Minibinder design against an Orientia tsutsugamushi tetratricopeptide repeat protein

An aspartate sits among tyrosines, isoleucines and leucines, a negative charge in the middle of a largely nonpolar helical surface. The site belongs to a tetratricopeptide repeat family protein from Orientia tsutsugamushi, and the sequence here may be one domain of it. All structures and binding changes are computed predictions, not measurements.

Target: MRLGYIQEAIENYDIAIRYRPNYSEAYYNKGFTLAFLGQLQKAIEHFDLAIKYDPNDATAYCNKGYVLSMLKRYSEAIESCNLAIKYNLNCAEAYYRRGIIFEKLGKHQDAIKNYDIAININLILLKIILKKEYH

Starting binder, 85 residues: SKEARAQRQAQYNLLMFAASALEHLAEAIEKYIAALKKAIKSKGSISKKTKKEYKKKVKALKKKLKKTKKALKETKEAIKEVEKQ

Modelled complex:
Amino acid sequence: MRLGYIQEAIENYDIAIRYRPNYSEAYYNKGFTLAFLGQLQKAIEHFDLAIKYDPNDATAYCNKGYVLSMLKRYSEAIESCNLAIKYNLNCAEAYYRRGIIFEKLGKHQDAIKNYDIAININLILLKIILKKEYH
Amino acid sequence: SKEARAQRQAQYNLLMFAASALEHLAEAIEKYIAALKKAIKSKGSISKKTKKEYKKKVKALKKKLKKTKKALKETKEAIKEVEKQ
Repeated sequence: MRLGYIQEAIENYDIAIRYRPNYSEAYYNKGFTLAFLGQLQKAIEHFDLAIKYDPNDATAYCNKGYVLSMLKRYSEAIESCNLAIKYNLNCAEAYYRRGIIFEKLGKHQDAIKNYDIAININLILLKIILKKEYH
Repeated sequence: SKEARAQRQAQYNLLMFAASALEHLAEAIEKYIAALKKAIKSKGSISKKTKKEYKKKVKALKKKLKKTKKALKETKEAIKEVEKQ
């Protein structure tokens, strides 16, 4: 995506927020875009607003955890991953991200457990996808 | 016909989703193998029995990684075929 399209996307999310200040998806999308641009703290602020207006959104917690990990705020990142898992037990990405954080903390056994869970979820999902493709 | 185009679009979307899932799976398997190898090299942190089990797991995961990467290549080729139509 070109930088010009990214700026237009942010402008459209800002327009959406002006018209609907509790629009969780717009805050989430802006947070994701800000993270892509490297504006990590602002991304967290917008993910927090997305969570405020949709507290059960596992994806927002998961991406917040990823950005916190990039900022080396590992305790907060683990907590955010835990909330993502709370709201979706099959959120493979949250287990994968938590595994990476455990590796950075030197907790190899905990990382191994999390990677195993993430892989098993993805394998089940792929079996479903591939059966639909062949039918 | 309209139904044929809709079916082709649904097939394309499913293949794109499968490719993304296969990429994520391959990345996770790679991280899992790396974590197992680090645990195996750690002095005194795990028993000889556990090291042997982790070595067996690494071998199994390497086979799974090869199958995953082959499936990803085939899925990408299938996407190209749908795009030609």

The binder lays its first helix along the site, from target Glu133 at one end, past the central Asp116, to His108 at the other. Its second helix makes lighter contact. Below, residues numbered above 90 are the target's and the rest are the binder's. Each step starts from the parent sequence, the best design so far.

Step 1. L22T/I29F/Y32L/K57Y is predicted to weaken binding greatly. In the parent, Leu22 rests on target Leu126, Ile29 on Ile119, and Tyr32 covers the central patch while hydrogen bonding to Asp116. Lys57, on the second helix, only grazes Asp116. The variant cannot be placed reliably, so contacts cannot show which replacement is responsible. None is kept.

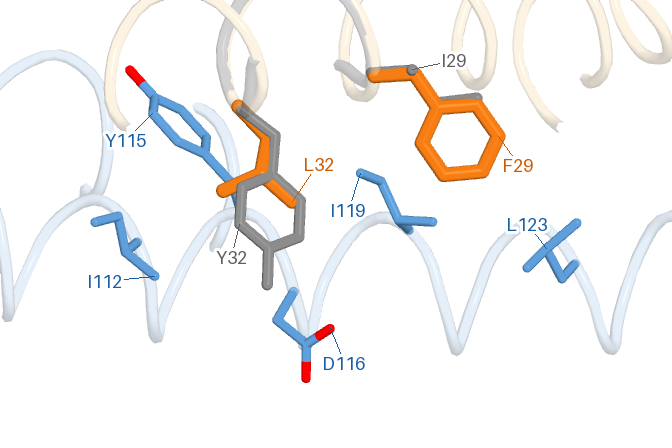
Y32L and I29F, overlaid on the parent's pose near target Ile112, Tyr115, Asp116 and Ile119, with old side chains gray, new ones orange and target residues blue. In every panel, a dashed line is a polar contact in that particular model; the text follows the consensus of the predictions, so the two can differ.

Step 2. L14Y/L22Y/E27N is favorable for predicted binding. Tyr14 keeps the leucine's contact with target Ile129 and also reaches Glu133. Tyr22 stays on Leu126, Asn27 is as marginal to Tyr96 as the glutamate was, and binder Lys31 picks up Ile100. The aromatic rings may bury more surface, but no replacement is isolated. All three enter the parent sequence.

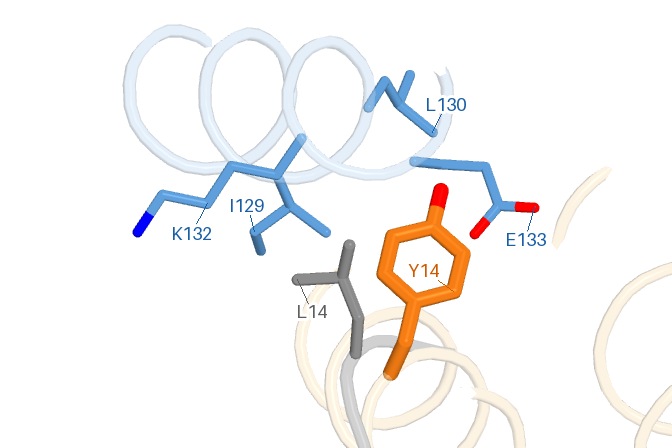
L14Y beside target Ile129, Leu130, Lys132 and Glu133.

Step 3. With L36R, modelled binding improves. Arginine lies against target Ile112 as leucine did, while adding positive charge to the neighborhood of Asp116. Nearby contacts shift: binder Lys57 forms a salt bridge with Asp116, Tyr32 loses its hydrogen bond there, and Ala35 meets Ile112 as Tyr54 leaves it. A long cationic side chain plausibly suits this mixed surface, although Arg36 itself forms no salt bridge in this model. It is carried forward.

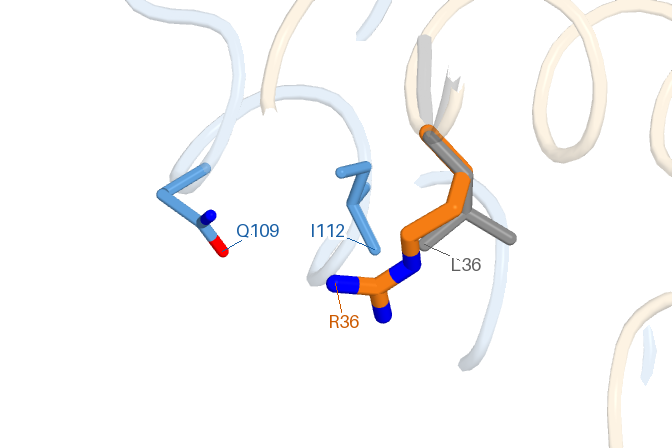
L36R beside target Gln109 and Ile112.

Step 4. After Y14L, computed binding is about the same. The restored leucine touches target Lys132, where the tyrosine lay on Ile129. This suggests that the gain in step 2 does not depend on Tyr14. The parent sequence stands.

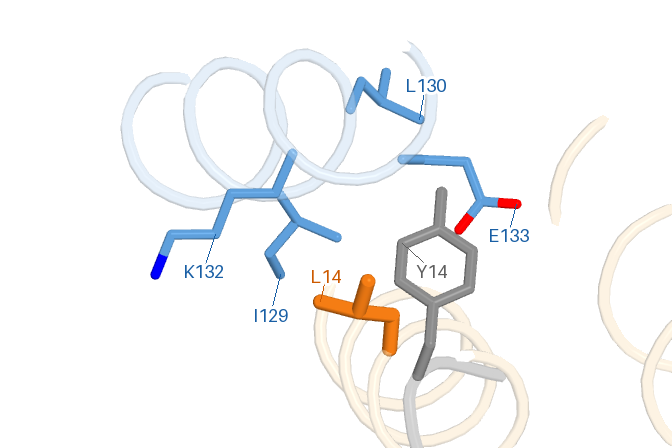
Y14L with target Ile129, Leu130, Lys132 and Glu133.

Step 5. Y14W/A18L/H24F/Y32A is expected to strengthen binding. Trp14 hydrogen bonds to the backbone of target Ile129 and spreads over Leu130, Glu133 and Tyr134. Leu18 reaches Ile129 and Leu130, where alanine fell short. Phe24 replaces a barely engaged histidine and settles among Ala92, Glu93, Tyr96, Ala118 and Asn122. Ala32 gives up most of the tyrosine's packing, and Arg36 takes over from Lys57 as the partner of Asp116. Added nonpolar burial is a likely cause, though the contributions cannot be separated. All four join the parent sequence.

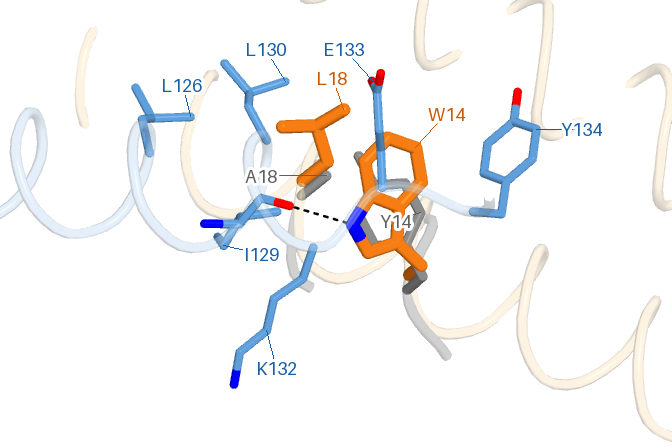
Y14W and A18L near target Leu126, Ile129, Leu130, Glu133 and Tyr134.

Step 6. A39N is roughly neutral for predicted binding. Near the end of the first helix, alanine and asparagine both lean on target His108, and the amide finds no new partner. Ala39 stays.

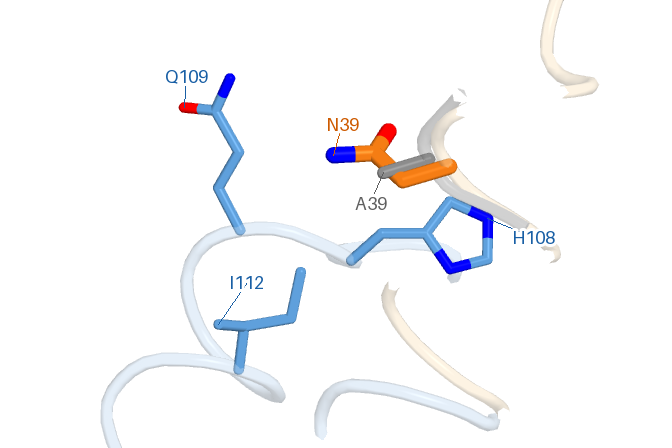
A39N with target His108, Gln109 and Ile112.

Step 7. With A21P/R36E/L61S, modelled binding worsens sharply. Pro21 still meets target Leu126, but proline lacks the backbone hydrogen that a helix needs. Glu36 keeps Ile112 but trades the salt bridge for a like charge beside Asp116, which pairs with Lys57 again. Position 61 has no lasting target contact either way, so serine could act through the binder's fold. Trp14 also loses its hydrogen bond, and Leu18 leaves Ile129. Helix strain, repulsion and a looser fold are all plausible. The variant is dropped.

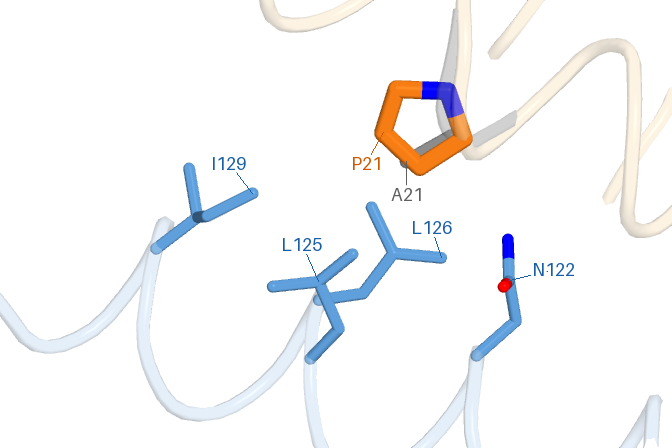
A21P near target Asn122, Leu125, Leu126 and Ile129.

Step 8. After L25K/K31N/K38D/K64E, predicted binding is much the same. Lys25 largely abandons the leucine's packing on target Ile119, Leu123 and Leu126. Asn31 loses Ile100 but hydrogen bonds to Tyr96, Asp38 turns a salt bridge with Glu103 into a meeting of like charges, and Glu64 drifts clear of Leu123. The Ala21 backbone gains a hydrogen bond to Asn122. New polar contacts may offset the losses, but they do not fully explain this tolerance. The parent sequence is retained.

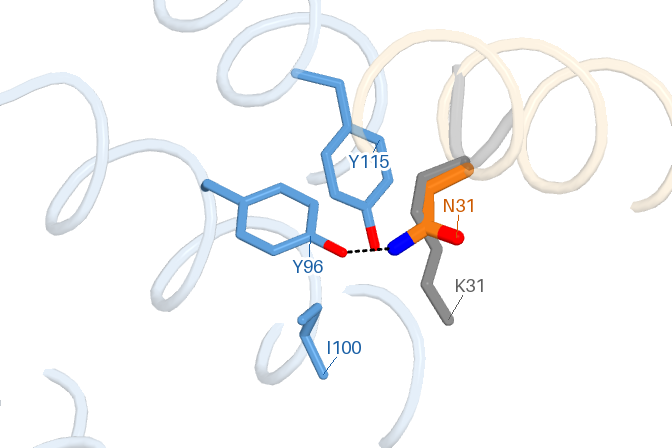
K31N with target Tyr96, Ile100 and Tyr115.

Step 9. F17R/A28G/K64D is predicted to leave binding about unchanged. Arg17 keeps the phenylalanine's contact with target Ile129, presumably through its aliphatic stem. Gly28 loses the methyl group that met Tyr96 and Ile119, Asp64 makes no lasting contact, and the Ala21 backbone again bonds to Asn122. Nothing is carried forward.

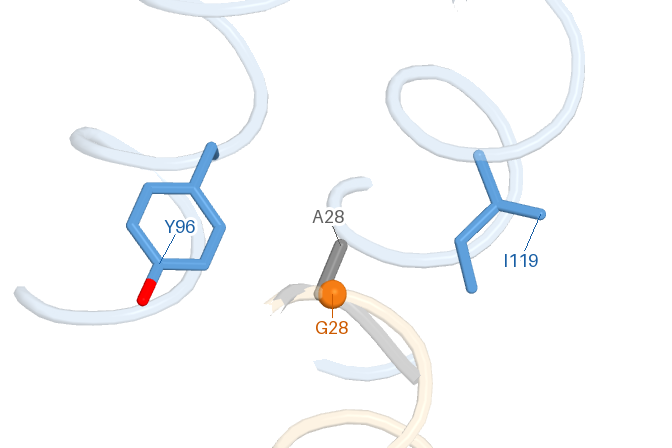
A28G beside target Tyr96 and Ile119.

Step 10. K38S is essentially neutral for computed binding. Serine keeps target His108 but loses the salt bridge to Glu103, while binder Ser42 gains a hydrogen bond to His108. Either this peripheral ion pair is worth little or the new bond compensates. Lys38 remains.

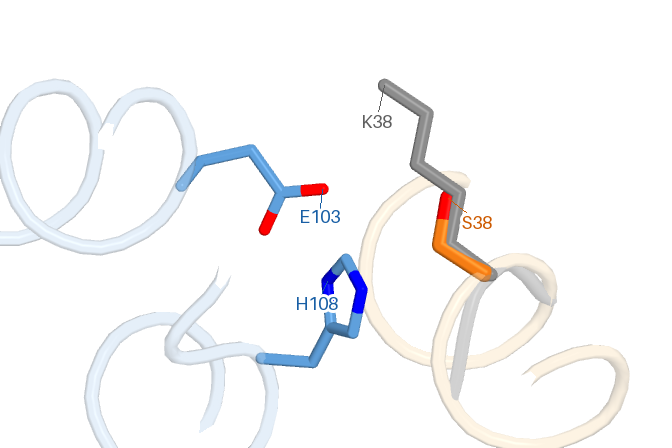
K38S with target Glu103 and His108.

Step 11. With A32L, predicted binding roughly holds. Leucine restores packing on target Ile112, Tyr115, Asp116 and Ile119, a patch that alanine hardly reaches. Filling this space seems optional, and Leu32 alone looks an unlikely explanation for step 1. The parent sequence keeps Ala32.

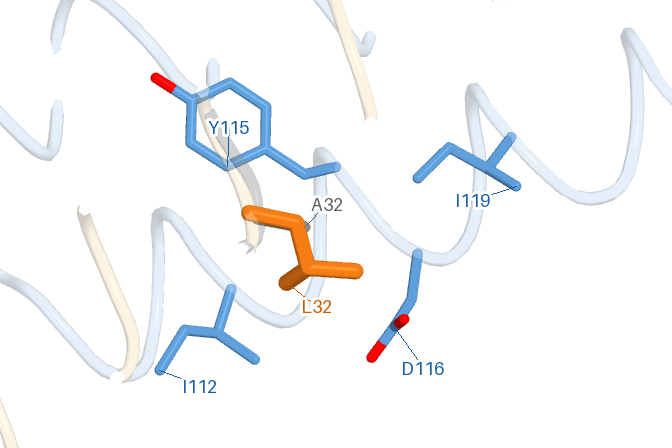
A32L near target Ile112, Tyr115, Asp116 and Ile119.

Step 12. After N27F, modelled binding is about the same. Phenylalanine only skims target Tyr96, as asparagine does. A ring probably offers little where it cannot be buried. Asn27 stays.

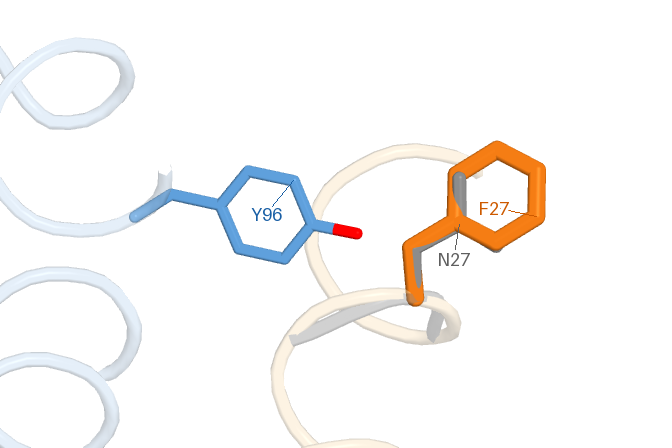
N27F beside target Tyr96.

Step 13. K31W is expected to leave binding nearly unchanged. Tryptophan keeps the lysine's contacts with target Tyr96, Ile100 and Tyr115, reaches Glu103 and hydrogen bonds to Tyr96, while binder Leu25 slips off Leu126. The wider footprint brings no clear benefit and is not adopted.

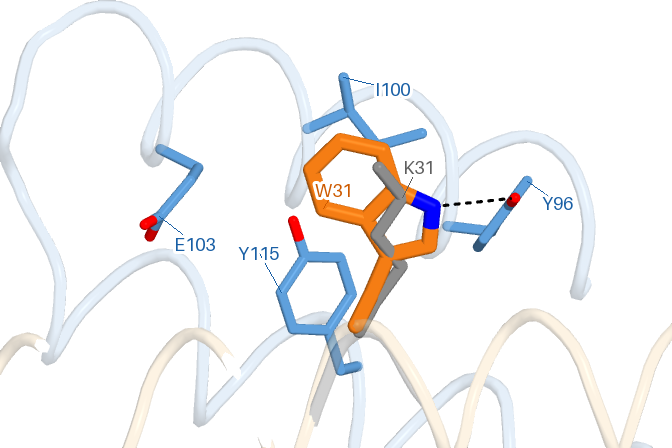
K31W with target Tyr96, Ile100, Glu103 and Tyr115.

Step 14. K31A is close to neutral for predicted binding. Alanine retains only target Tyr115, losing Tyr96 and Ile100. Since large and small side chains fare alike, position 31 appears to contribute little. Lys31 remains.

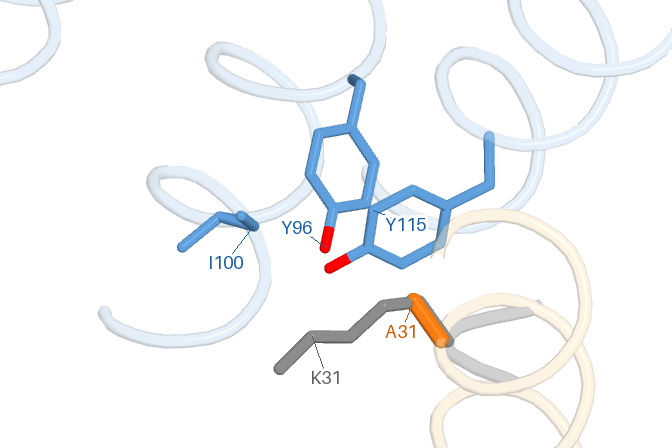
K31A near target Tyr96, Ile100 and Tyr115.

Step 15. With R5E/W14Y/F17E/A21Q, computed binding more or less holds. Position 5 stays away from the target. Tyr14 touches target Ile129 and Lys132 but lacks the tryptophan's reach and hydrogen bond, and Glu17 still rests on Ile129. Gln21 keeps Leu126, adds Leu125 and hydrogen bonds to Asn122, perhaps making up the difference. The parent sequence stands.

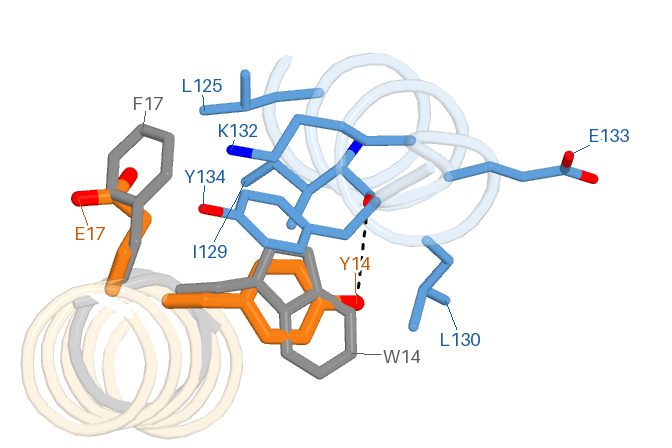
W14Y and F17E near target Leu125, Ile129, Lys132 and Glu133.

Step 16. After W14Y/A21Q/K38S/S47T, predicted binding is about the same. This time Tyr14 keeps the hydrogen bond to the backbone of target Ile129, though it loses Leu130 and Tyr134. Gln21 again bonds to Asn122, Ser38 gives up the Glu103 salt bridge, and loop position 47 remains off the interface. Gains and losses may cancel. None of the replacements is kept.

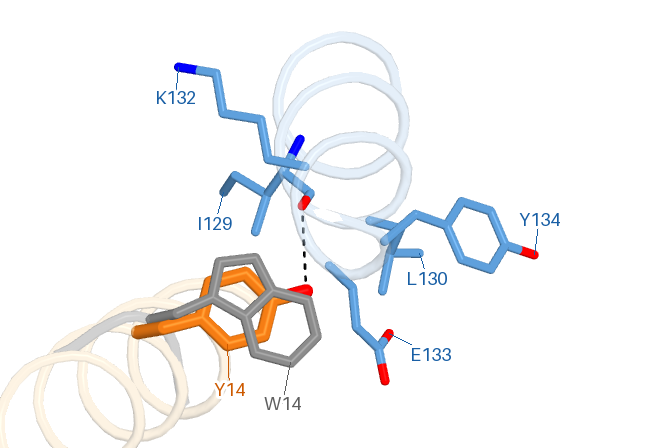
W14Y with target Ile129, Leu130, Glu133 and Tyr134.

Step 17. L18Y/A32R/Y54A/K64H is predicted to weaken binding severely. In the parent, Leu18 fits against target Ile129 and Leu130, Tyr54 lies on Ile112, and Ala32 and Lys64 are scarcely engaged. The variant has no dependable placement, so crowding at 18, a buried charge at 32 and lost support at 54 are only conjectures. It is discarded.

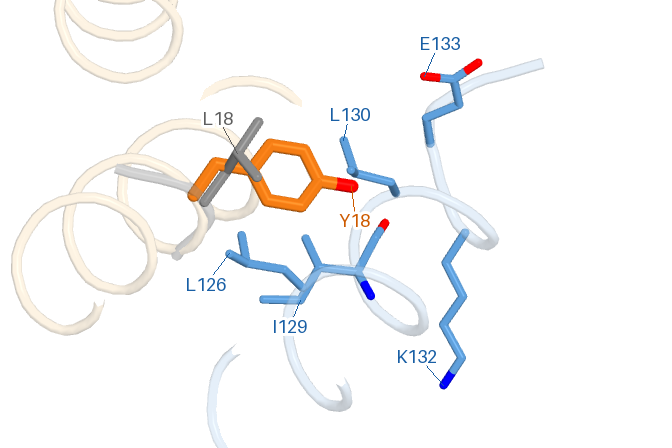
L18Y, overlaid on the parent's pose near target Leu126, Ile129 and Leu130.

The best design is the one from step 5, which differs from the start by L14W/A18L/L22Y/H24F/E27N/Y32A/L36R. Its interface is modelled with confidence, and its predicted binding is far better than that of the starting binder.

Final sequence: SKEARAQRQAQYNWLMFLASAYEFLANAIEKAIAARKKAIKSKGSISKKTKKEYKKKVKALKKKLKKTKKALKETKEAIKEVEKQ

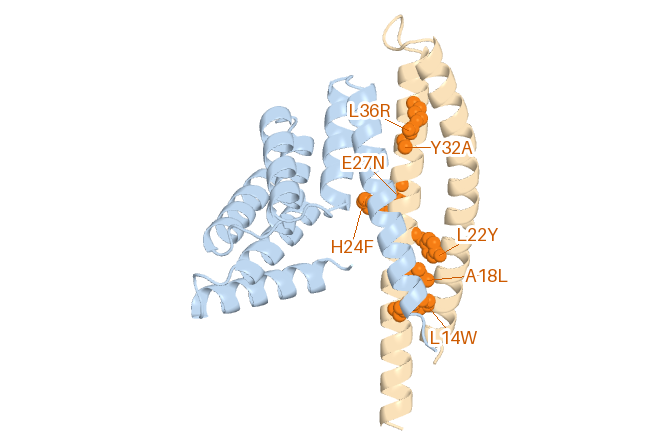
The final complex, with the target pale blue, the binder pale orange and side chains that differ from the start as orange spheres.

The predictions favor a continuous helix with a nonpolar face running the length of the site. In the best design, Trp14 and Leu18 cover target Ile129 and Leu130, Tyr22 meets Leu126, Phe24 sits between Tyr96 and Asn122, and Ile29 rests on Ile119, with Tyr54 on Ile112 from the second helix. These are supported as a group, and tyrosine at 14 is tolerated alongside Gln21. The clearest single preference is arginine over leucine at 36, where a long, positive side chain can lie on Ile112 and pair with Asp116.

Binder positions 27, 31, 38 and 39 accept the substitutes tried, and 32 takes alanine or leucine. Positions 17, 25 and 28 also tolerate change in combination with other replacements. The predictions disfavor the combinations that include proline at 21 with an acid at 36, threonine at 22 with phenylalanine at 29, or tyrosine at 18 with arginine at 32 and loss of Tyr54, although no single member of those sets is shown to be the cause.